Side-chain changes in a minibinder against CadC

The starting design was an 87-residue helical minibinder, and the prediction could not settle on how it sat against its target, the cadmium resistance transcriptional regulatory protein CadC from Eubacteriales. Nothing was measured in a lab; every structure and outcome here was computed.

Target sequence: MTSPDYHHRICETPCHPPERLNELRRAIERTDGVTPIFKALADETRVKIIYALLQEPDLCVCDVAAITSLTAAAASHHLRLLKNMGLARSRREGKSVHYSLNDEHVRLILEKALEHSAHLRA

Starting binder sequence: GEEEEVERRLLKIVEVVEKVDPRIAASFQDFTDDPEIEREIVNAFWDMLNGKKTAEEVIEVGNELLEEEDDREIVREAAEAVKKVLQ

Here is the predicted structure of the unmutated complex.
């Protein structure tokens, strides 16, 4: 028994053997770096923007603003957040700025979430 | 950190520019891929908002740091937009 930490209680008798728990400790390292995807999806407006980019892979800021009924500044904010999270990239053509998603993994996550949501309402 | 502050300043400048022309704001929000150039120009605009630089001084910073004429024009248009709001 380690020294008591009065802010944390340590379970003295885990249900699983230490070898299995060590395997799980290593296994959960697979989740490193995944949280930004869920943070991006945890905003109704950003979910709509991501879905639009899945349907039309190249949209300018004004397209996004029109689709989502946002101002250009608000659309810019969301698109820059997606870019800074590594989920989107931009391309400049003259003065026009266009956005695309970096990969298809977000599609699978969103599609499964939409499928699940539809089941809950059915 | 410093990158988060530059981002905050940039987005505020974009809001100001949008009051004049949403198309200029849309172009300005991602005018360069170089983080150091972004920081220098955003800070110049921030100085302008705080009365420490004129629009002409901000335009000159853009002319010195940006090589492409389209990028320079975006900065000029944004500076003129901010000038209109501040008048």
């Amino acid at each position: 028994m380690t020294s008591p930490d009065y802010h944390h209680r340590i379970c003295e008798t885990p249900c699983h053997p230490p070898e299995r728990l060590n395997e799980l400790r290593r296994a959960i390292e697979r989740t490193d770096g995944v949280t930004p995807i869920f943070k991006a999806l945890a905003d109704e407006t950003r979910v709509k923007i991501i879905y639009a980019l899945l349907q039309e892979p190249d949209l300018c800021v004004c397209d996004v603003a029109a689709i989502t009924s946002l101002t250009a500044a608000a659309a810019s904010h969301h698109l820059r957040l997606l870019k800074n999270m590594g989920l989107a990239r931009s391309r400049r053509e003259g003065k026009s700025v266009h956005y695309s998603l970096n990969d298809e993994h977000v599609r699978l996550i969103l599609e499964k979430a939409l499928e699940h949501s539809a089941h809950l309402r059915a | 950190g410093e990158e988060e502050e530059v981002e905050r300043r940039l987005l505020k400048i974009v809001e100001v520019v949008e009051k004049v022309d949403p198309r200029i704001a849309a172009s300005f929000q991602d005018f360069t891929d170089d983080p150091e150039i972004e920081r220098e120009i955003v800070n110049a605009f921030w100085d302008m908002l705080n009365g420490k630089k004129t629009a002409e001084e901000v335009i000159e910073v853009g002319n010195e740091l940006l090589e492409e004429e389209d990028d320079r024009e975006i900065v000029r248009e944004a500076a003129e937009a901010v000038k209109k709001v501040l008048q």

The first step was D30N, for which we'd expect weaker binding than the starting design's. It replaced an acid in the binder's second helix with a neutral amide of similar size. Neither version had a reliable placement, so contacts could not explain the drop.

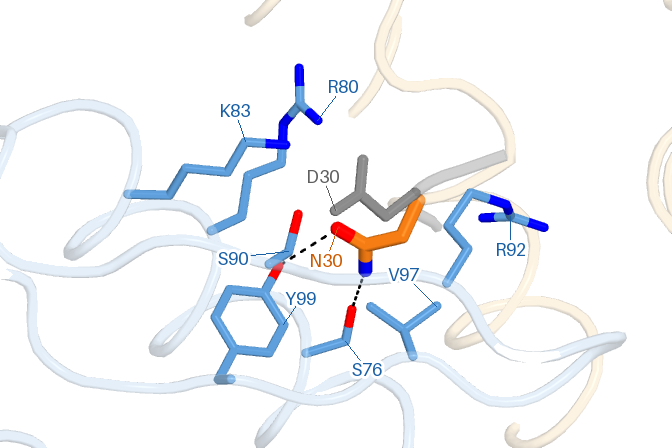
D30N near Ser76, Arg92 and Tyr99, with the old side chain gray, the new one orange and target residues blue. The close-ups each come from a single predicted structure, whose polar contacts are dashed; the text follows the consensus of the predictions, so the two can differ.

With I24L+D30N, the binder was predicted to hold the target less firmly than the start. This paired the same amide with a differently branched hydrophobic side chain in the second helix, and the placement stayed uncertain.

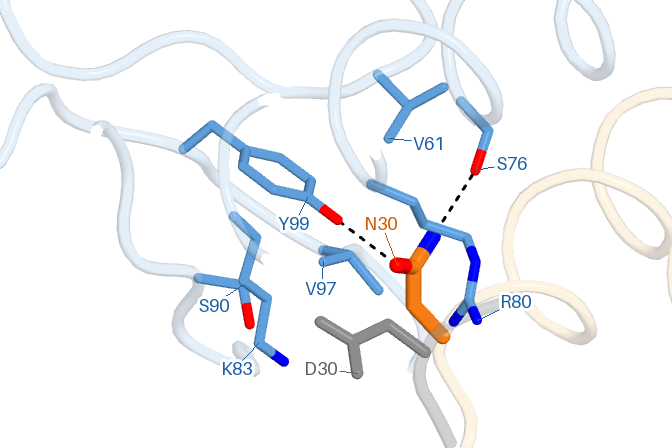
D30N in the I24L+D30N variant, with target Val61, Ser76 and Tyr99.

The F31L variant was modelled to bind more weakly than the start. An aromatic ring in a binder loop became a smaller aliphatic group, with no dependable contacts to interpret.

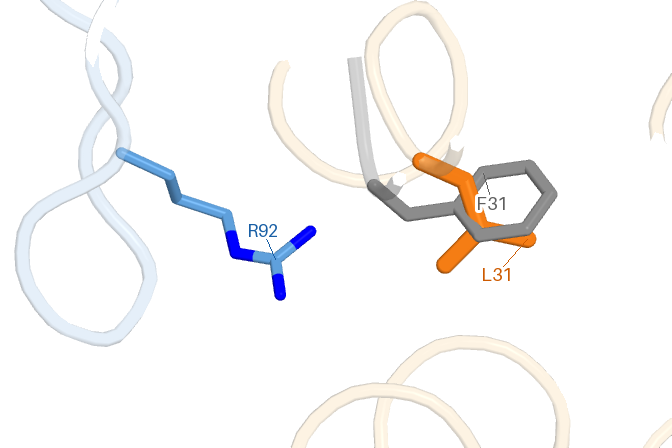
F31L beside target Arg92.

Predicted affinity for S27A went down relative to the start. The change removed a hydroxyl from the binder's second helix, but the complex was too uncertain to suggest a cause.

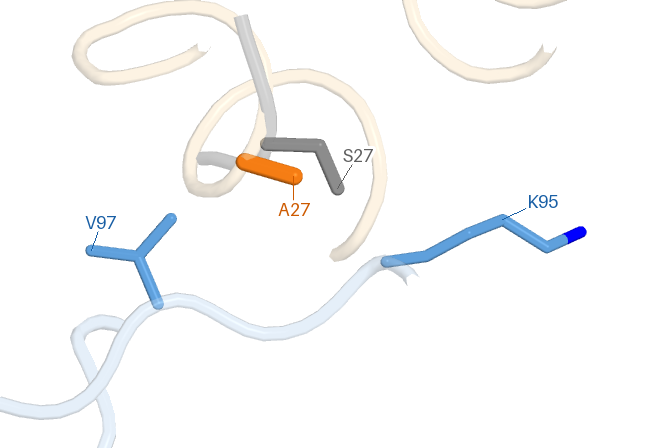
S27A with target Lys95 and Val97.

For S27L+D30Q, we'd expect weaker binding than the starting design's. Both side chains grew and a negative charge disappeared, again without a well-defined arrangement on CadC.

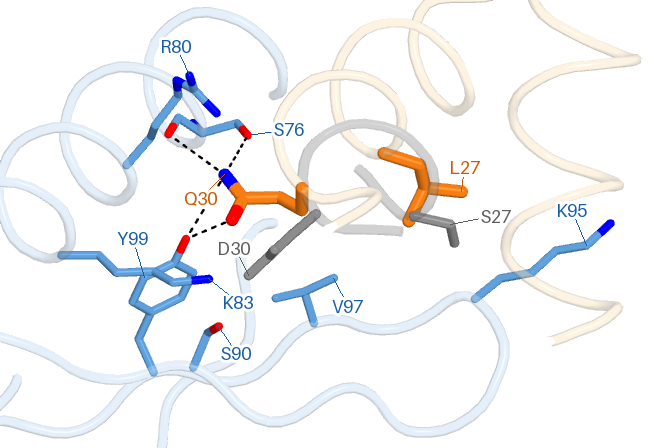
S27L+D30Q with target Ser76, Lys95, Val97 and Tyr99.

With D30L+D33P, the modelled binder held the target less firmly. Two acids gave way to a leucine in the helix and a rigid proline in the following loop. No trustworthy placement emerged, and the start remained the running best.

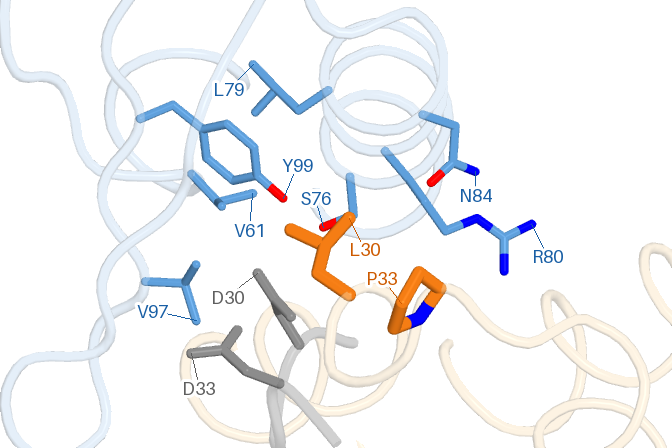
D30L+D33P with target Ser76, Leu79, Arg80 and Asn84.

The V14A+D30N variant was predicted to bind far more strongly, and became the running best. The binder now had a definite seat. Its Asn30 hydrogen-bonded to target Tyr99, lay against Val97 and reached Arg92 through a backbone hydrogen bond, while its Ala14, in the first helix, only grazed target Ala73. Since D30N alone had fared worse, V14A made the difference between those two variants, perhaps because a smaller side chain let the helix approach the target. V14A was never tried alone, so its dependence on Asn30 remained unknown.

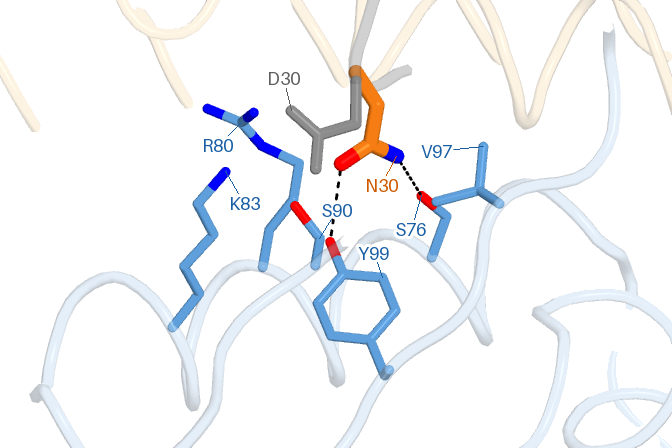
D30N in the V14A+D30N variant, with target Ser76, Val97 and Tyr99.

Predicted affinity for L11S, made on that running best, went down sharply. Binder Leu11 had rested against target Ala73 and His77. Serine offered a hydrogen bond to His77 but gave up the packing, and binder Gln29 also lost its packing against Ala73. A small polar group was apparently a poor substitute for nonpolar bulk on this target helix.

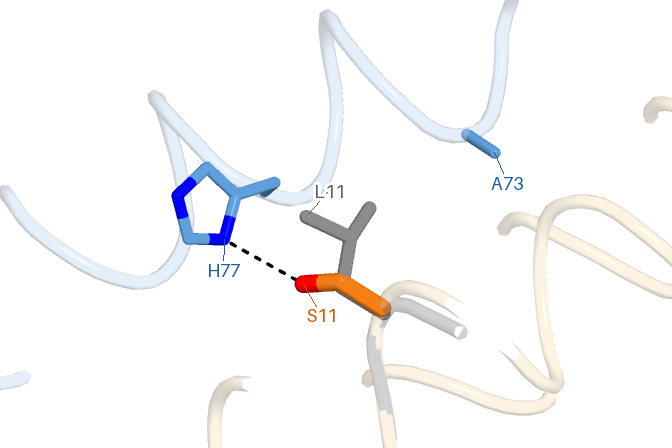
L11S with target Ala73 and His77.

For R23F, we'd expect weaker binding than the running best's. Arg23, in the binder's second helix, had only brushed target Lys95, whereas phenylalanine lay against Lys95 and Ser96. New contacts appeared elsewhere with target Ser76, Gly94 and Lys95, but binder Gln29 let go of Ala73 and Ser76, and binder Ile74 left Arg92. The ring may have favored the target's loop at the expense of more useful contacts.

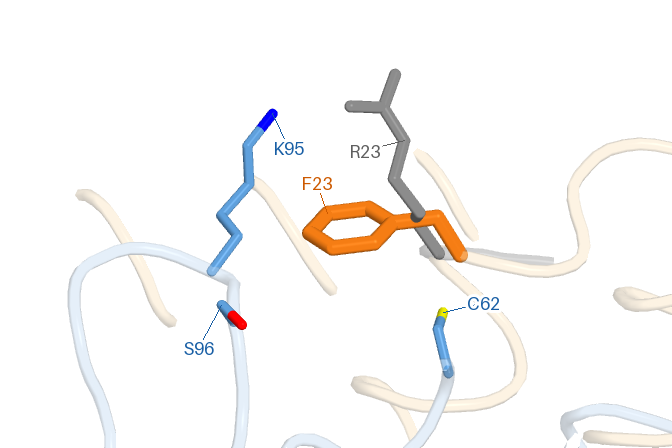
R23F with target Cys62, Lys95 and Ser96.

With S27A, now added to V14A+D30N, the binder was predicted to hold the target more firmly, and the change was kept. Ser27 had made only glancing contact with target Lys95 and Val97. Alanine settled against Lys95, as did binder Ile24. Alanine favors helices and probably suited the hydrocarbon stretch of the lysine. The same change had hurt the starting design, so its value depended on the surrounding sequence.

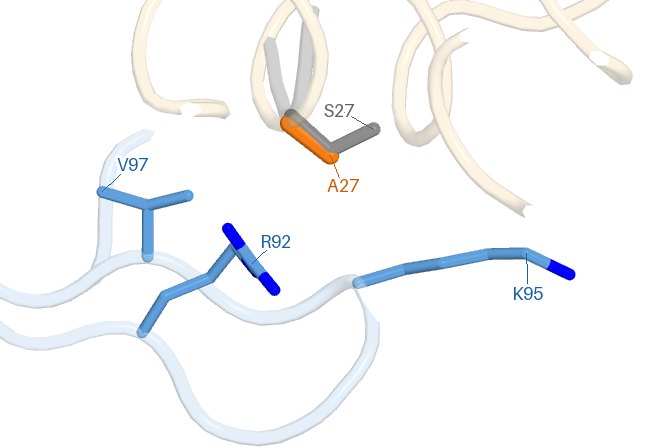
S27A with target Arg92, Lys95 and Val97.

The E18Y variant was computed to bind far more weakly than the new running best. Glu18, in the binder's first helix, had hydrogen-bonded to the backbone of target Ala72 and Ala73. Tyrosine preserved the packing against Thr71 and Ala72 but lost those bonds, and new contacts between binder Glu7 and target His77 did not compensate. The two alanines begin a helix, where exposed backbone NH groups welcome a carboxylate, so the glutamate likely served as a cap.

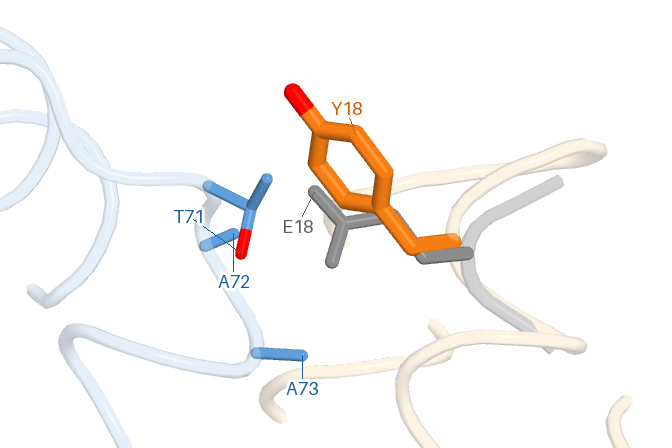
E18Y with target Thr71, Ala72 and Ala73.

Predicted affinity for L11A+F31E fell steeply. Binder Ala11 still met target His77 but no longer reached Ala73, and Glu31, like the phenylalanine before it, hardly met target Arg92. Binder Gln29 lost its packing against Ala73, although Glu7, Glu18 and Arg23 on the binder gained contacts. The losses resembled those of L11S, which pointed toward the missing leucine, but the two changes could not be separated.

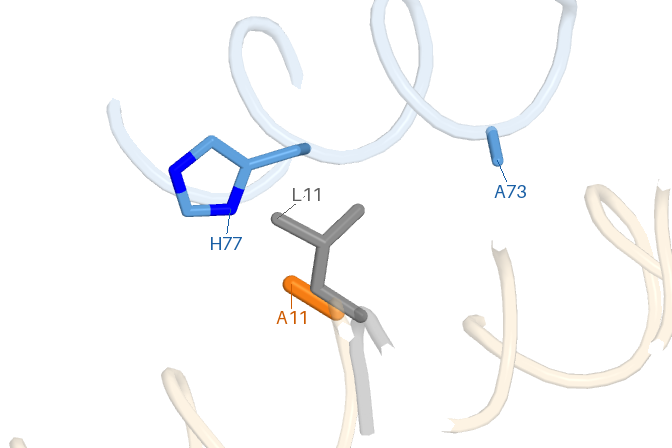
L11A in the L11A+F31E variant, with target Ala73 and His77.

For E7Y, we'd expect much weaker binding than the running best's. Glu7, in the binder's first helix, had formed a salt bridge with target Arg80. Tyrosine instead leaned on Arg80 and Asn84 and hydrogen-bonded to the latter. Binder Ala26 gained a backbone hydrogen bond to target Ser76, but binder Leu10 came off Arg80, and Gln29 lost contacts with Ala73 and Ser76. Both the missing charge and the ring's bulk may have contributed.

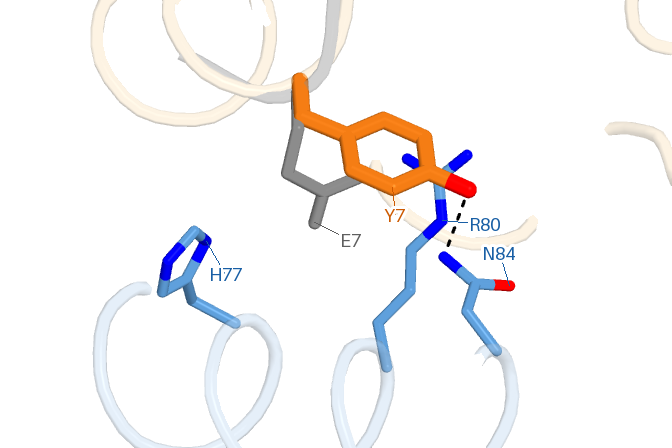
E7Y with target His77, Arg80 and Asn84.

With F31L, this time on V14A+S27A+D30N, the modelled binder held the target more firmly, and the change was carried forward. Both phenylalanine and leucine merely skimmed target Arg92, so the contacts did not explain the gain. As with S27A, the effect was opposite to that on the starting design.

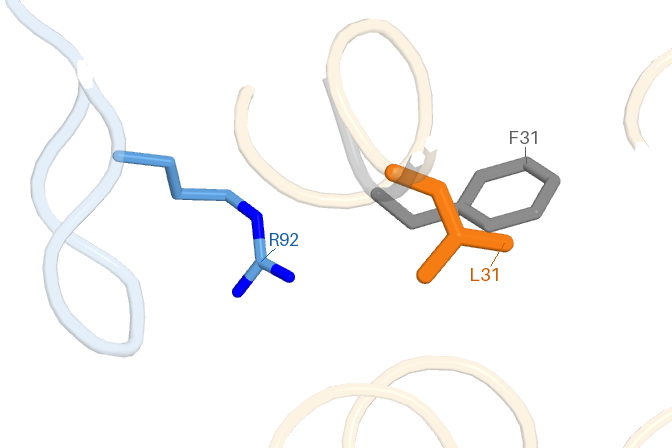
F31L beside target Arg92.

The D71E variant was predicted to bind about as well as the running best, which stayed in place. Asp71, in the binder's fifth helix, had formed a salt bridge with target Arg92. The longer glutamate made little contact, but binder Asp70 took up the bridge, which plausibly offset the loss.

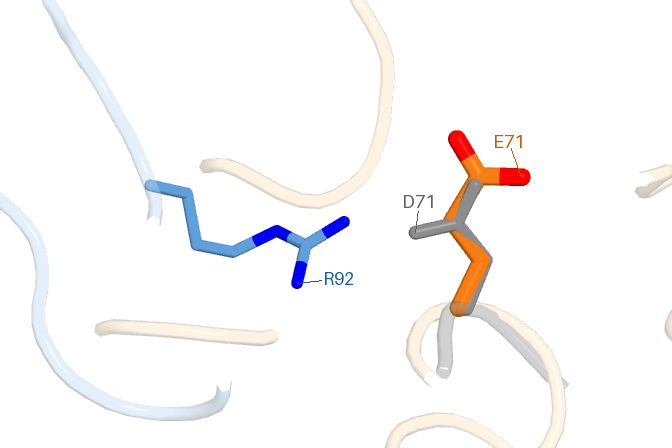
D71E beside target Arg92.

Predicted affinity for E18S went down. Serine lost the glutamate's packing against target Thr71 and its bonds to the Ala72 and Ala73 backbone, leaving only a faint contact with Ala73. Neither a large nor a small neutral side chain had reproduced those bonds, supporting the idea of an acidic cap.

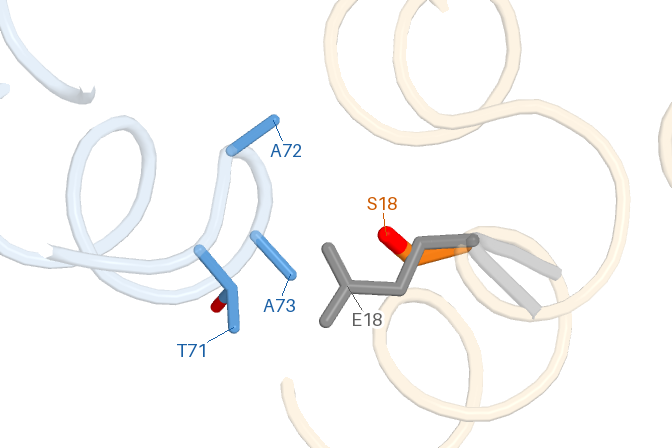
E18S with target Thr71, Ala72 and Ala73.

The best design overall was V14A+S27A+D30N+F31L, with a confidently modelled interface and far stronger predicted binding than the start.

Final binder sequence: GEEEEVERRLLKIAEVVEKVDPRIAAAFQNLTDDPEIEREIVNAFWDMLNGKKTAEEVIEVGNELLEEEDDREIVREAAEAVKKVLQ

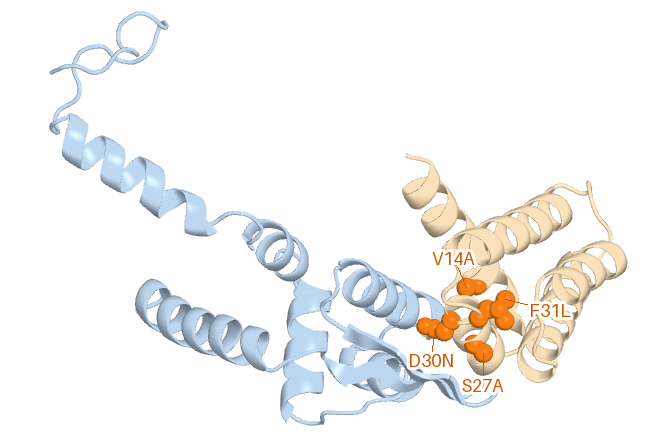
The whole final complex, with the target pale blue, the binder pale orange and side chains that differ from the start as orange spheres.

Against CadC, the predictions favored a first binder helix with an acid at position 7 for target Arg80, leucine at 11 for Ala73 and His77, a small alanine at 14, and glutamate at 18 for the Ala72 and Ala73 backbone. In the binder's second helix, they favored alanine at 27 against target Lys95. Two neutral amides there supplied hydrogen bonds, Gln29 to target Ala73, Ser76 and Arg80, and Asn30 to Ser76, Arg92 and Tyr99, although neither was shown to help by itself. Leucine was preferred to phenylalanine at binder position 31 once the other changes were present.

Around this center, binder acids met the target's basic residues: Asp33 with Lys83, Glu38 with Arg80, Asp71 with Arg92 and Glu77 with Lys95. Of these, only position 71 was varied in a well-placed complex, and it tolerated glutamate. The predictions argued against shrinking binder Leu11, giving up the acids at 7 and 18, or putting an aromatic ring at 7, 18 or 23, even when new contacts came with it.